A tryptophan near the N-terminus of the head-tail adaptor protein is the landmark of this target site, which combines several loops with a patch of strand. The structures and effects described here all come from computer prediction, and none has been confirmed by experiment.

Target sequence: MIWKSCDLQIKEGQTEDVLGNQTGGKWSTVKKTVCRFTPWTDEQISLEGREVTRNEQRFAIPVLFSDFPECSHTVIDGVRQEITQKIDLAPRYTVIQVKVYKE

Starting design, a 92-residue minibinder: NHNLKNLSKRERRLAVRIRRLMAILNRIEAILDSGDEDIDLDRIQGRLERIEQRIDRLEKQVRGSAELRAMLREVMVKLTRNQGKYAARRLQ

Here is the predicted structure of the unmutated complex.
Amino acid sequence: MIWKSCDLQIKEGQTEDVLGNQTGGKWSTVKKTVCRFTPWTDEQISLEGREVTRNEQRFAIPVLFSDFPECSHTVIDGVRQEITQKIDLAPRYTVIQVKVYKE
Amino acid sequence: NHNLKNLSKRERRLAVRIRRLMAILNRIEAILDSGDEDIDLDRIQGRLERIEQRIDRLEKQVRGSAELRAMLREVMVKLTRNQGKYAARRLQ
Repeated sequence: MIWKSCDLQIKEGQTEDVLGNQTGGKWSTVKKTVCRFTPWTDEQISLEGREVTRNEQRFAIPVLFSDFPECSHTVIDGVRQEITQKIDLAPRYTVIQVKVYKE
Repeated sequence: NHNLKNLSKRERRLAVRIRRLMAILNRIEAILDSGDEDIDLDRIQGRLERIEQRIDRLEKQVRGSAELRAMLREVMVKLTRNQGKYAARRLQ
């Protein structure tokens, strides 16, 4: 059971170009916290499907869901990953699901 | 905070165990908040892990009592906050 540093981030200052694309901006850390890896159980693989469970990871963060800030990404071990789900397991913790940036 | 007068003898014994866990977590929190650099973080980790296991067992035993579940939820909130404080200290 190893805790790692986890920065919760949002990209600020984006503008919309003439084609509707979001451009510019910079990453801002809204909360510095910690996390631990949460492996997929056999039941979760059955419910979520193998495509999701191969391409996404879950982390437990000891911050109650009611205290969890608005954020779109995590930085763990220097790797920024997109959050796809925030799961309220209060009063235990919040589970964050992120994309694995692999092909 | 919780009304215990409607609890059975067995349920009252469970309530005592839940209150004891809260007291231990309050003591651990005070240690983590002290700023003392000589704190044995490995010992605290072991205690938090054992408390988590006891909570898991108690959660199954209190399913039939709204009062005991509410008491145990308060302990779980405290554990979550202690886990966060412990981990922050470990990573510094």

The binder's second helix supplies the acidic contacts: Glu52 pairs with target Arg36, Asp56 and Glu59 pair with target Arg92, and Glu49 rests against target Met1. Its third helix lies along a more hydrophobic stretch of the target, from Pro91 past Leu64 and Pro62 to Trp3 and Val34. Each round edits the current lead, meaning the best design so far, and edits carry forward only when they produce a new lead.

Round 1 is Gln83Met in helix 3, where the glutamine only grazes target Trp3, Arg36 and Pro62. Predicted affinity rises, and this becomes the current lead. The methionine settles against Trp3, although binder Thr80 loses its hydrogen bond to the backbone of target Arg92. A flexible, nonpolar side chain plausibly suits the indole ring in this setting.

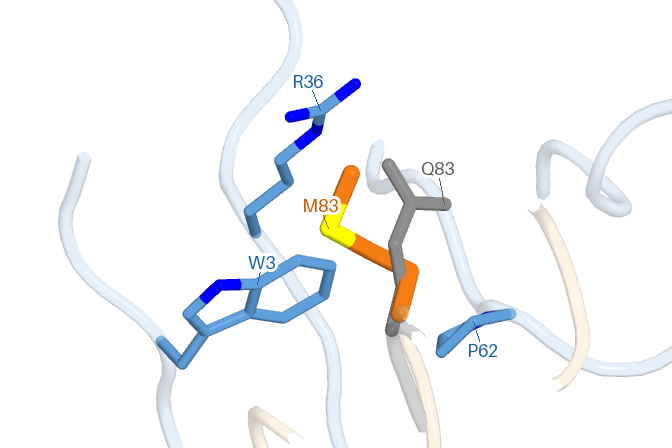
Gln83Met beside target Trp3, Arg36 and Pro62, with the old side chain gray, the new one orange and target residues blue. Here and below, any dashes link polar atoms that lie close in one sampled model; the text follows the consensus of the predictions, so the two can differ.

Round 2 tries Thr80Glu. This helix 3 threonine sits against target Pro62, Leu64 and Arg92 and hydrogen bonds to the backbone of Pro91. The edit is predicted to impair binding severely. No reliable pose emerges, probably because a longer, charged side chain is hard to accommodate in this snug, partly nonpolar spot.

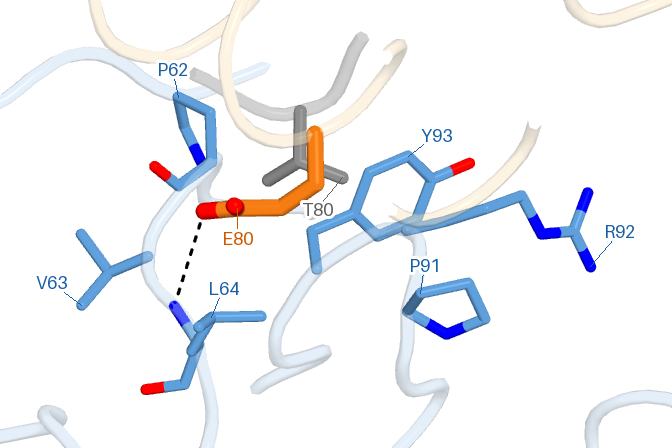
Thr80Glu among target Pro62, Leu64, Pro91 and Arg92.

In round 3, Ala87Val changes a helix 3 residue that touches target Trp3 and Val34. Predicted affinity falls sharply, and the binder cannot be placed with confidence. Valine branches right beside the backbone, which may crowd this close contact and is also less favorable in a helix.

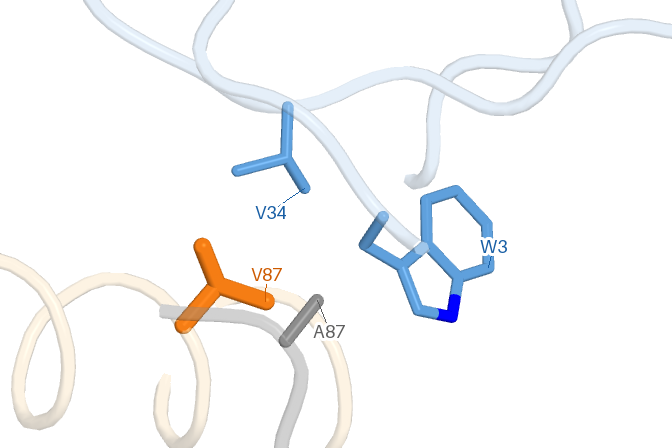
Ala87Val with target Trp3 and Val34.

Round 4 makes Arg73Trp, earlier in helix 3, where the arginine leans on target Pro91. Predicted affinity falls. The tryptophan reaches both Ala90 and Pro91 of the target, while binder Thr80 regains its hydrogen bond to the target's Arg92 backbone and loses touch with Leu64. These mixed changes do not clearly explain the decline.

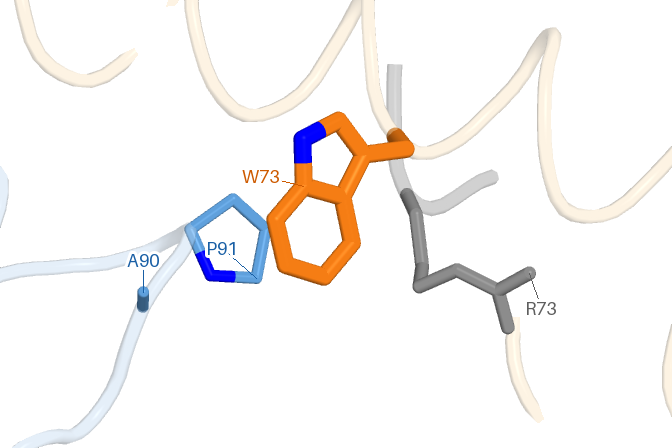
Arg73Trp next to target Ala90 and Pro91.

Round 5 combines Gly84Arg/Leu91Met in helix 3. The glycine makes only faint contact with target Val34 and Pro62, while the leucine lies against target Trp3, Lys4 and Val34. Together they are predicted to impair binding greatly, leaving no dependable pose. Arginine may not fit where glycine faces the target, but the two edits' effects cannot be separated.

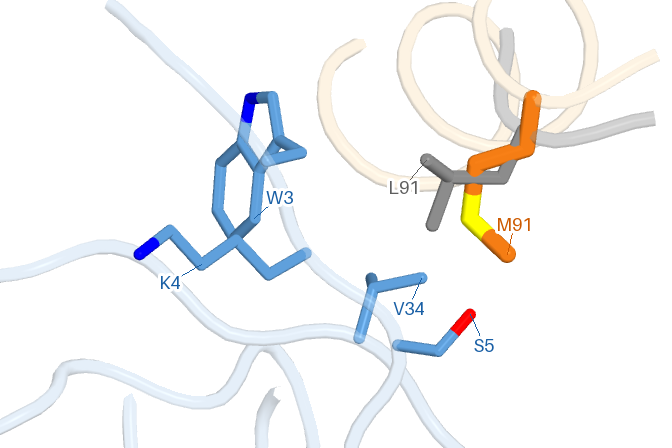
Leu91Met near target Trp3, Lys4, Ser5 and Val34.

Round 6 brings Asn6Gly/Ile31Arg, in a binder loop and helix 1 respectively, where neither residue has a consistent target contact. Predicted affinity is essentially unchanged, so the current lead stays. The replacements do not engage the target either, which probably accounts for the result.

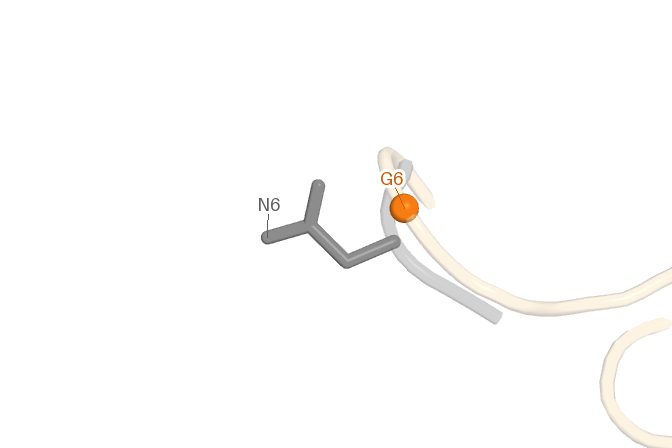
Asn6Gly, with no target residue near enough to draw.

Round 7 tests Ala87Tyr, at the alanine beside target Trp3 and Val34. This is predicted to impair binding. The tyrosine keeps both contacts, but the surroundings shift: binder Arg81 gains target Leu64 and a salt bridge to Asp67, and binder Thr80 bonds to the target's Arg92 backbone. Meanwhile, binder Glu49 and Leu91 lose target Met1 and Lys4, respectively. Since tyrosine costs less than the smaller valine, shape seems to matter as well as size, with alanine fitting most easily.

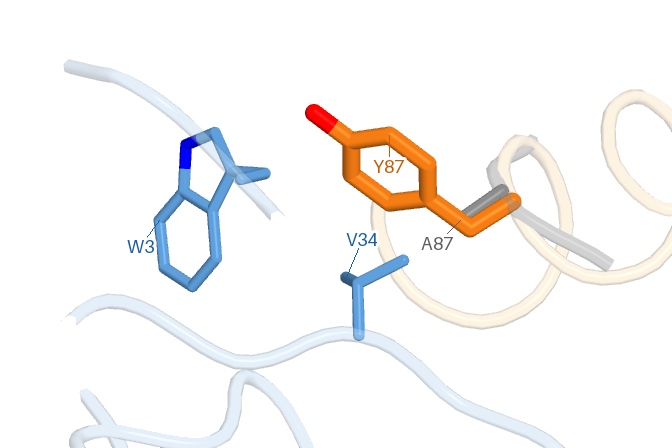
Ala87Tyr with target Trp3 and Val34, the old binder overlaid on the new pose.

Round 8 is Leu91Glu, replacing the leucine that contacts target Trp3, Lys4 and Val34. Predicted affinity falls steeply, and no convincing complex forms in the model. The likely cost is placing a carboxylate where a hydrocarbon side chain covers nonpolar surface.

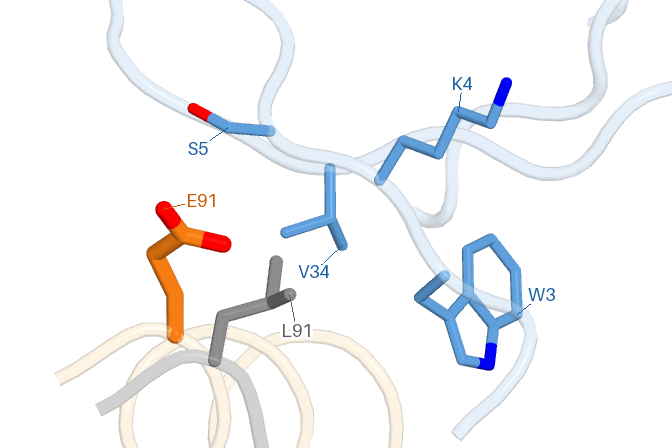
Leu91Glu beside target Trp3, Lys4, Ser5 and Val34.

In round 9, Met76Thr alters a helix 3 residue lying across target Pro91 and Arg92. The result is a large fall in predicted affinity, with the binder's placement uncertain. Threonine is shorter, more polar and branched, so it probably cannot cover this target loop as methionine does.

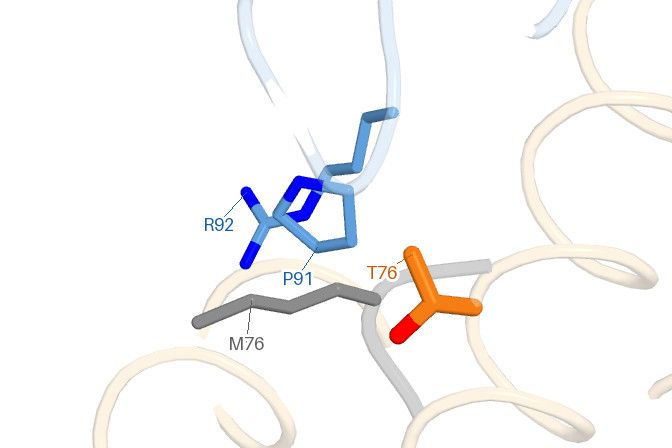
Met76Thr with target Pro91 and Arg92.

Round 10 moves to helix 2 with Glu52Lys, at the glutamate that forms a salt bridge with target Arg36. The edit is predicted to impair binding badly. There is no trustworthy pose to inspect, but the natural inference is that lysine turns an attraction into repulsion from the target's arginines.

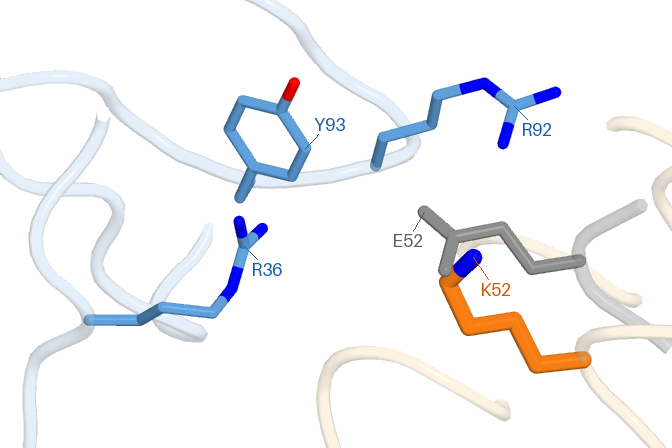
Glu52Lys near target Arg36, Arg92 and Tyr93.

Round 11 pairs Tyr86Trp/Arg90Tyr near the end of helix 3. Binder Tyr86 touches target Trp3, while Arg90 has no lasting target contact. Predicted affinity rises, and both edits enter the current lead. Trp86 stays against Trp3, and Tyr90 finds no steady partner. Elsewhere, binder Glu49 gains a hydrogen bond to target Trp3, and binder Arg81 and Leu91 reach target Leu64 and Lys32, while binder Ala87 and Leu91 give up Trp3 and Lys4. The larger ring at 86 may help seat the helix, though neither edit can be credited alone.

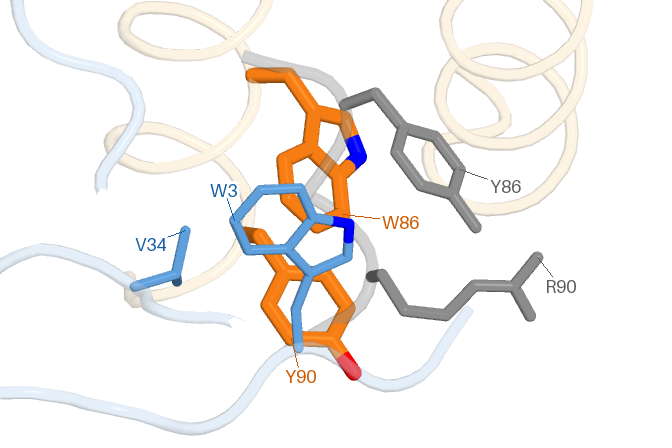
Tyr86Trp/Arg90Tyr with target Trp3 and Val34.

Round 12 introduces Gln45Trp in helix 2, where the glutamine just brushes target Met1 and Trp3. Predicted affinity falls a long way. The tryptophan presses against both, but binder Glu49 loses its Met1 contact and its hydrogen bond to Trp3, and binder Met76 loses target Arg92. The bulky ring may gain its own contacts at the expense of the wider fit.

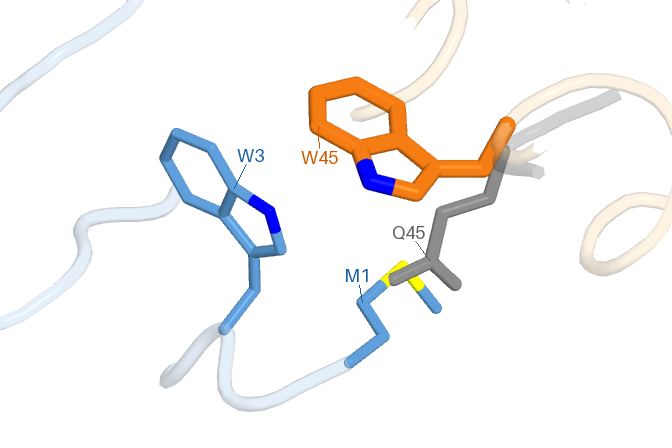
Gln45Trp beside target Met1 and Trp3.

Round 13 tries Gln45His at the same glutamine on the fringe of target Met1 and Trp3. It is predicted to impair binding strongly. Histidine hydrogen bonds to Trp3, while binder Glu49 again loses Met1 and Trp3, and binder Leu91 loses target Lys32. An aromatic ring may be awkward here even when it finds a polar partner.

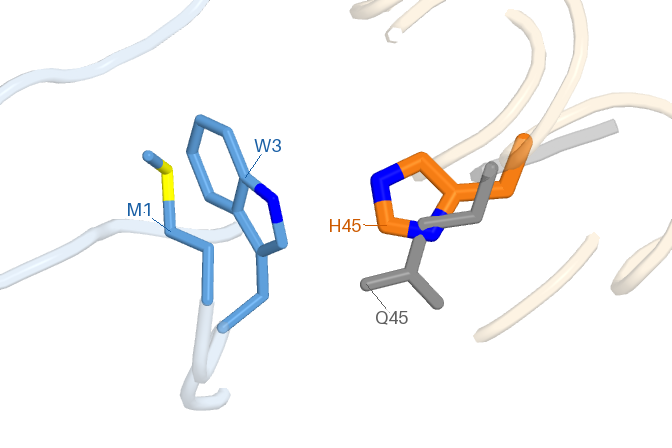
Gln45His beside target Met1 and Trp3.

Round 14 is Thr80Met. In the current lead, the threonine nestles among target Pro62, Val63, Leu64 and Arg92 and bonds to the Pro91 backbone. Predicted affinity falls. Methionine trades Val63 for target Tyr93 and loses the hydrogen bond. Binder Trp86 gains target Val34, but binder Met76, Val77 and Arg81 lose target Arg92, Pro91 and Leu64, respectively. Taken with the glutamate result, this suggests a site suited to a compact hydroxyl-bearing residue, where extra length is costly and added charge more so.

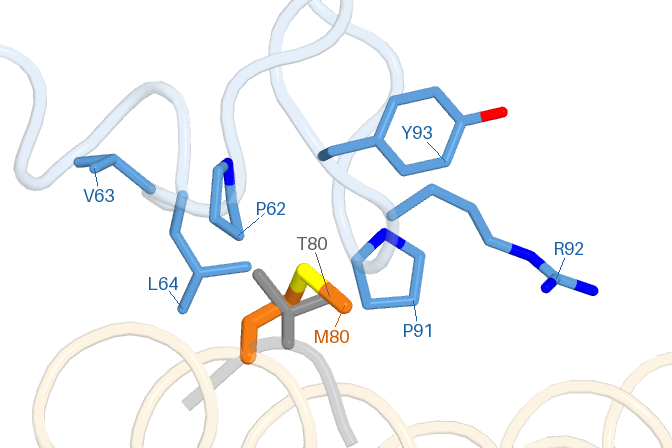
Thr80Met among target Pro62, Val63, Leu64, Pro91, Arg92 and Tyr93.

In round 15, Gln45Asp replaces the glutamine that skims target Met1 and Trp3. This is predicted to improve binding and joins the current lead. Aspartate hydrogen bonds to Trp3, and binder Trp86 and Tyr90 both gain Met1. Binder Glu49 loses Met1 and Trp3 here too, so that loss alone cannot explain the other results at 45. Nor is the new hydrogen bond sufficient, since histidine also makes one. A small, charged acceptor may hold the indole while leaving room for Met1 to meet the binder's aromatics.

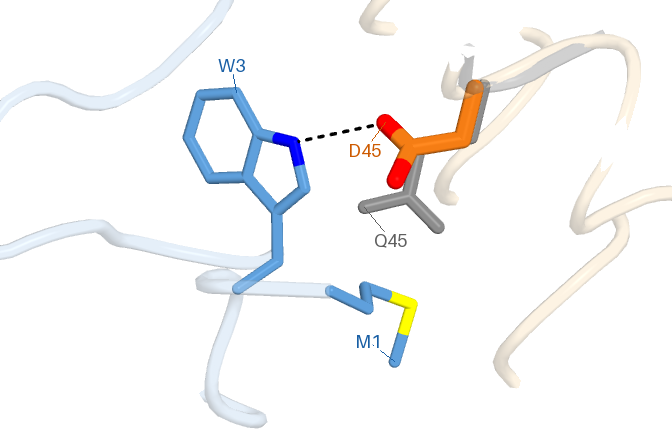
Gln45Asp beside target Met1 and Trp3.

Round 16 makes Glu52Asp, shortening the binder's salt bridge partner for target Arg36. Predicted affinity falls. The aspartate pairs with target Arg92 instead, and binder Trp86 and Tyr90 lose target Met1, though Tyr90 picks up Val34. Charge alone is apparently insufficient, and glutamate's extra methylene probably provides the reach to Arg36.

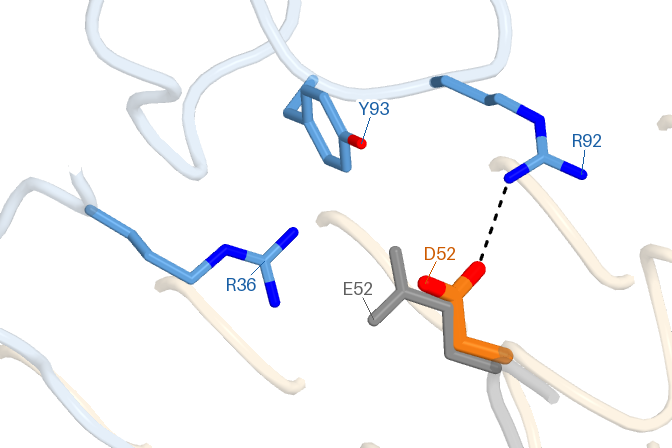
Glu52Asp near target Arg36, Arg92 and Tyr93.

Round 17 tests Gly84Trp, where the helix 3 glycine scarcely meets target Pro62. Predicted affinity falls heavily, and the model offers no credible arrangement. The glycine's sparse contact may reflect a close approach of the helix, with little space for a large side chain.

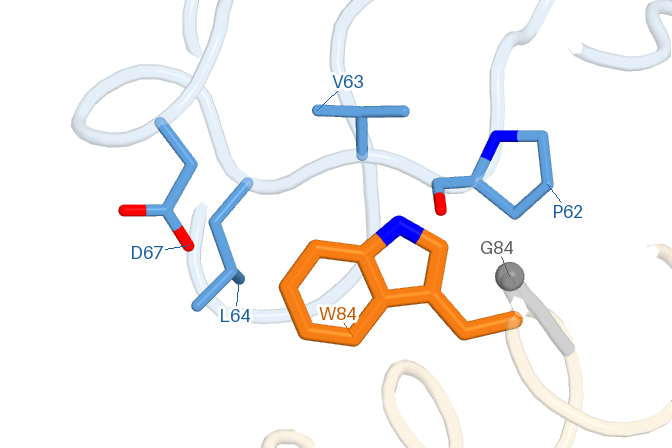
Gly84Trp with target Pro62, Val63, Leu64 and Asp67.

Round 18 is Leu91Tyr. The leucine now rests on the target's strands at Ser5, Lys32, Thr33 and Val34. The swap is predicted to impair binding severely. Tyrosine retains only Ser5 and Lys32, and binder Trp86 and Tyr90 lose target Met1. A long, flat ring seems to match this surface less well than leucine's compact aliphatic tip.

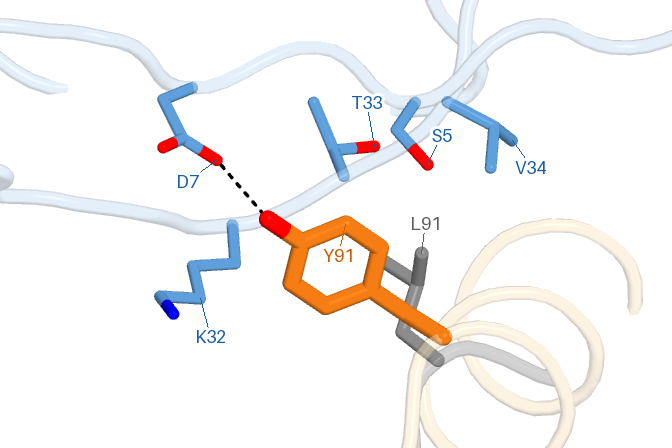
Leu91Tyr near target Ser5, Lys32, Thr33 and Val34.

Round 19 applies Met83Gln, restoring the starting residue where methionine contacts target Trp3 and Pro62. Predicted affinity holds about level, and the current lead keeps its methionine. Glutamine retains Pro62 but not Trp3, and binder Thr80 loses its bond to the target's Pro91 backbone. Methionine's earlier advantage appears to depend on context, perhaps mattering less now that binder Asp45 and Trp86 engage Trp3.

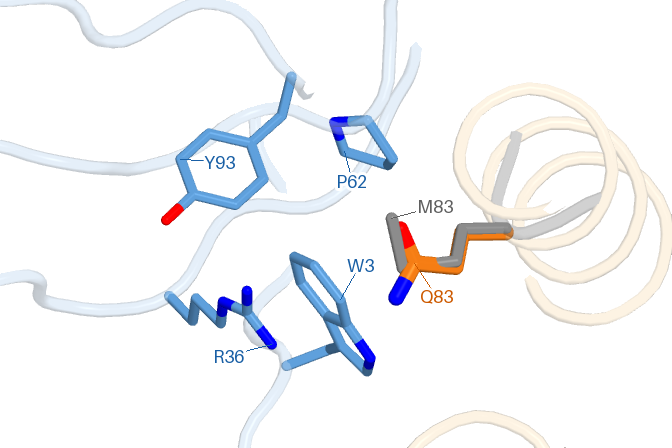
Met83Gln with target Trp3, Arg36, Pro62 and Tyr93.

The best design overall is the round 15 lead, carrying Gln45Asp/Gln83Met/Tyr86Trp/Arg90Tyr. Its interface is modelled with confidence, and its predicted binding is far better than that of the starting design.

Final sequence: NHNLKNLSKRERRLAVRIRRLMAILNRIEAILDSGDEDIDLDRIDGRLERIEQRIDRLEKQVRGSAELRAMLREVMVKLTRNMGKWAARYLQ

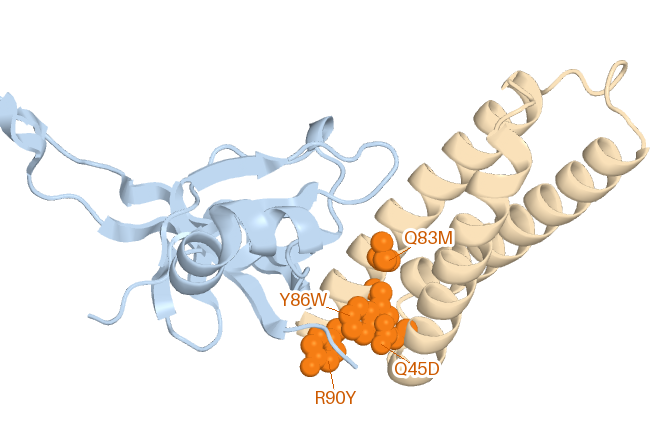
The whole final complex, with the target pale blue, the binder pale orange and side chains that differ from the start as orange spheres.

For this target, the predictions favor a closely fitted, largely nonpolar helix beside an acidic one. On helix 3, that means a long hydrophobic Met76 over target Pro91 and Arg92, a compact Thr80 between target Pro62, Leu64 and the Pro91 backbone, and an aliphatic Leu91 on the strands around target Val34. Binder positions 84 and 87 do best kept as glycine and alanine. On helix 2, position 52 needs both the charge and the length of glutamate to meet target Arg36. Binder Asp56 and Glu59 pair with target Arg92, though neither is tested by an edit.

Around target Met1 and Trp3, the predictions favor a small acidic hydrogen bond acceptor at binder position 45 and the aromatic pair Trp86 and Tyr90. With those in place, either methionine or glutamine serves at 83. They disfavor rings at 45, 73, 84, 87 and 91, threonine at 76, valine at 87, long side chains at 80, an acid at 91 and a positive charge at 52. Extra contact from a bigger residue is a poor guide by itself, because the modelled gain often comes with losses elsewhere along the interface.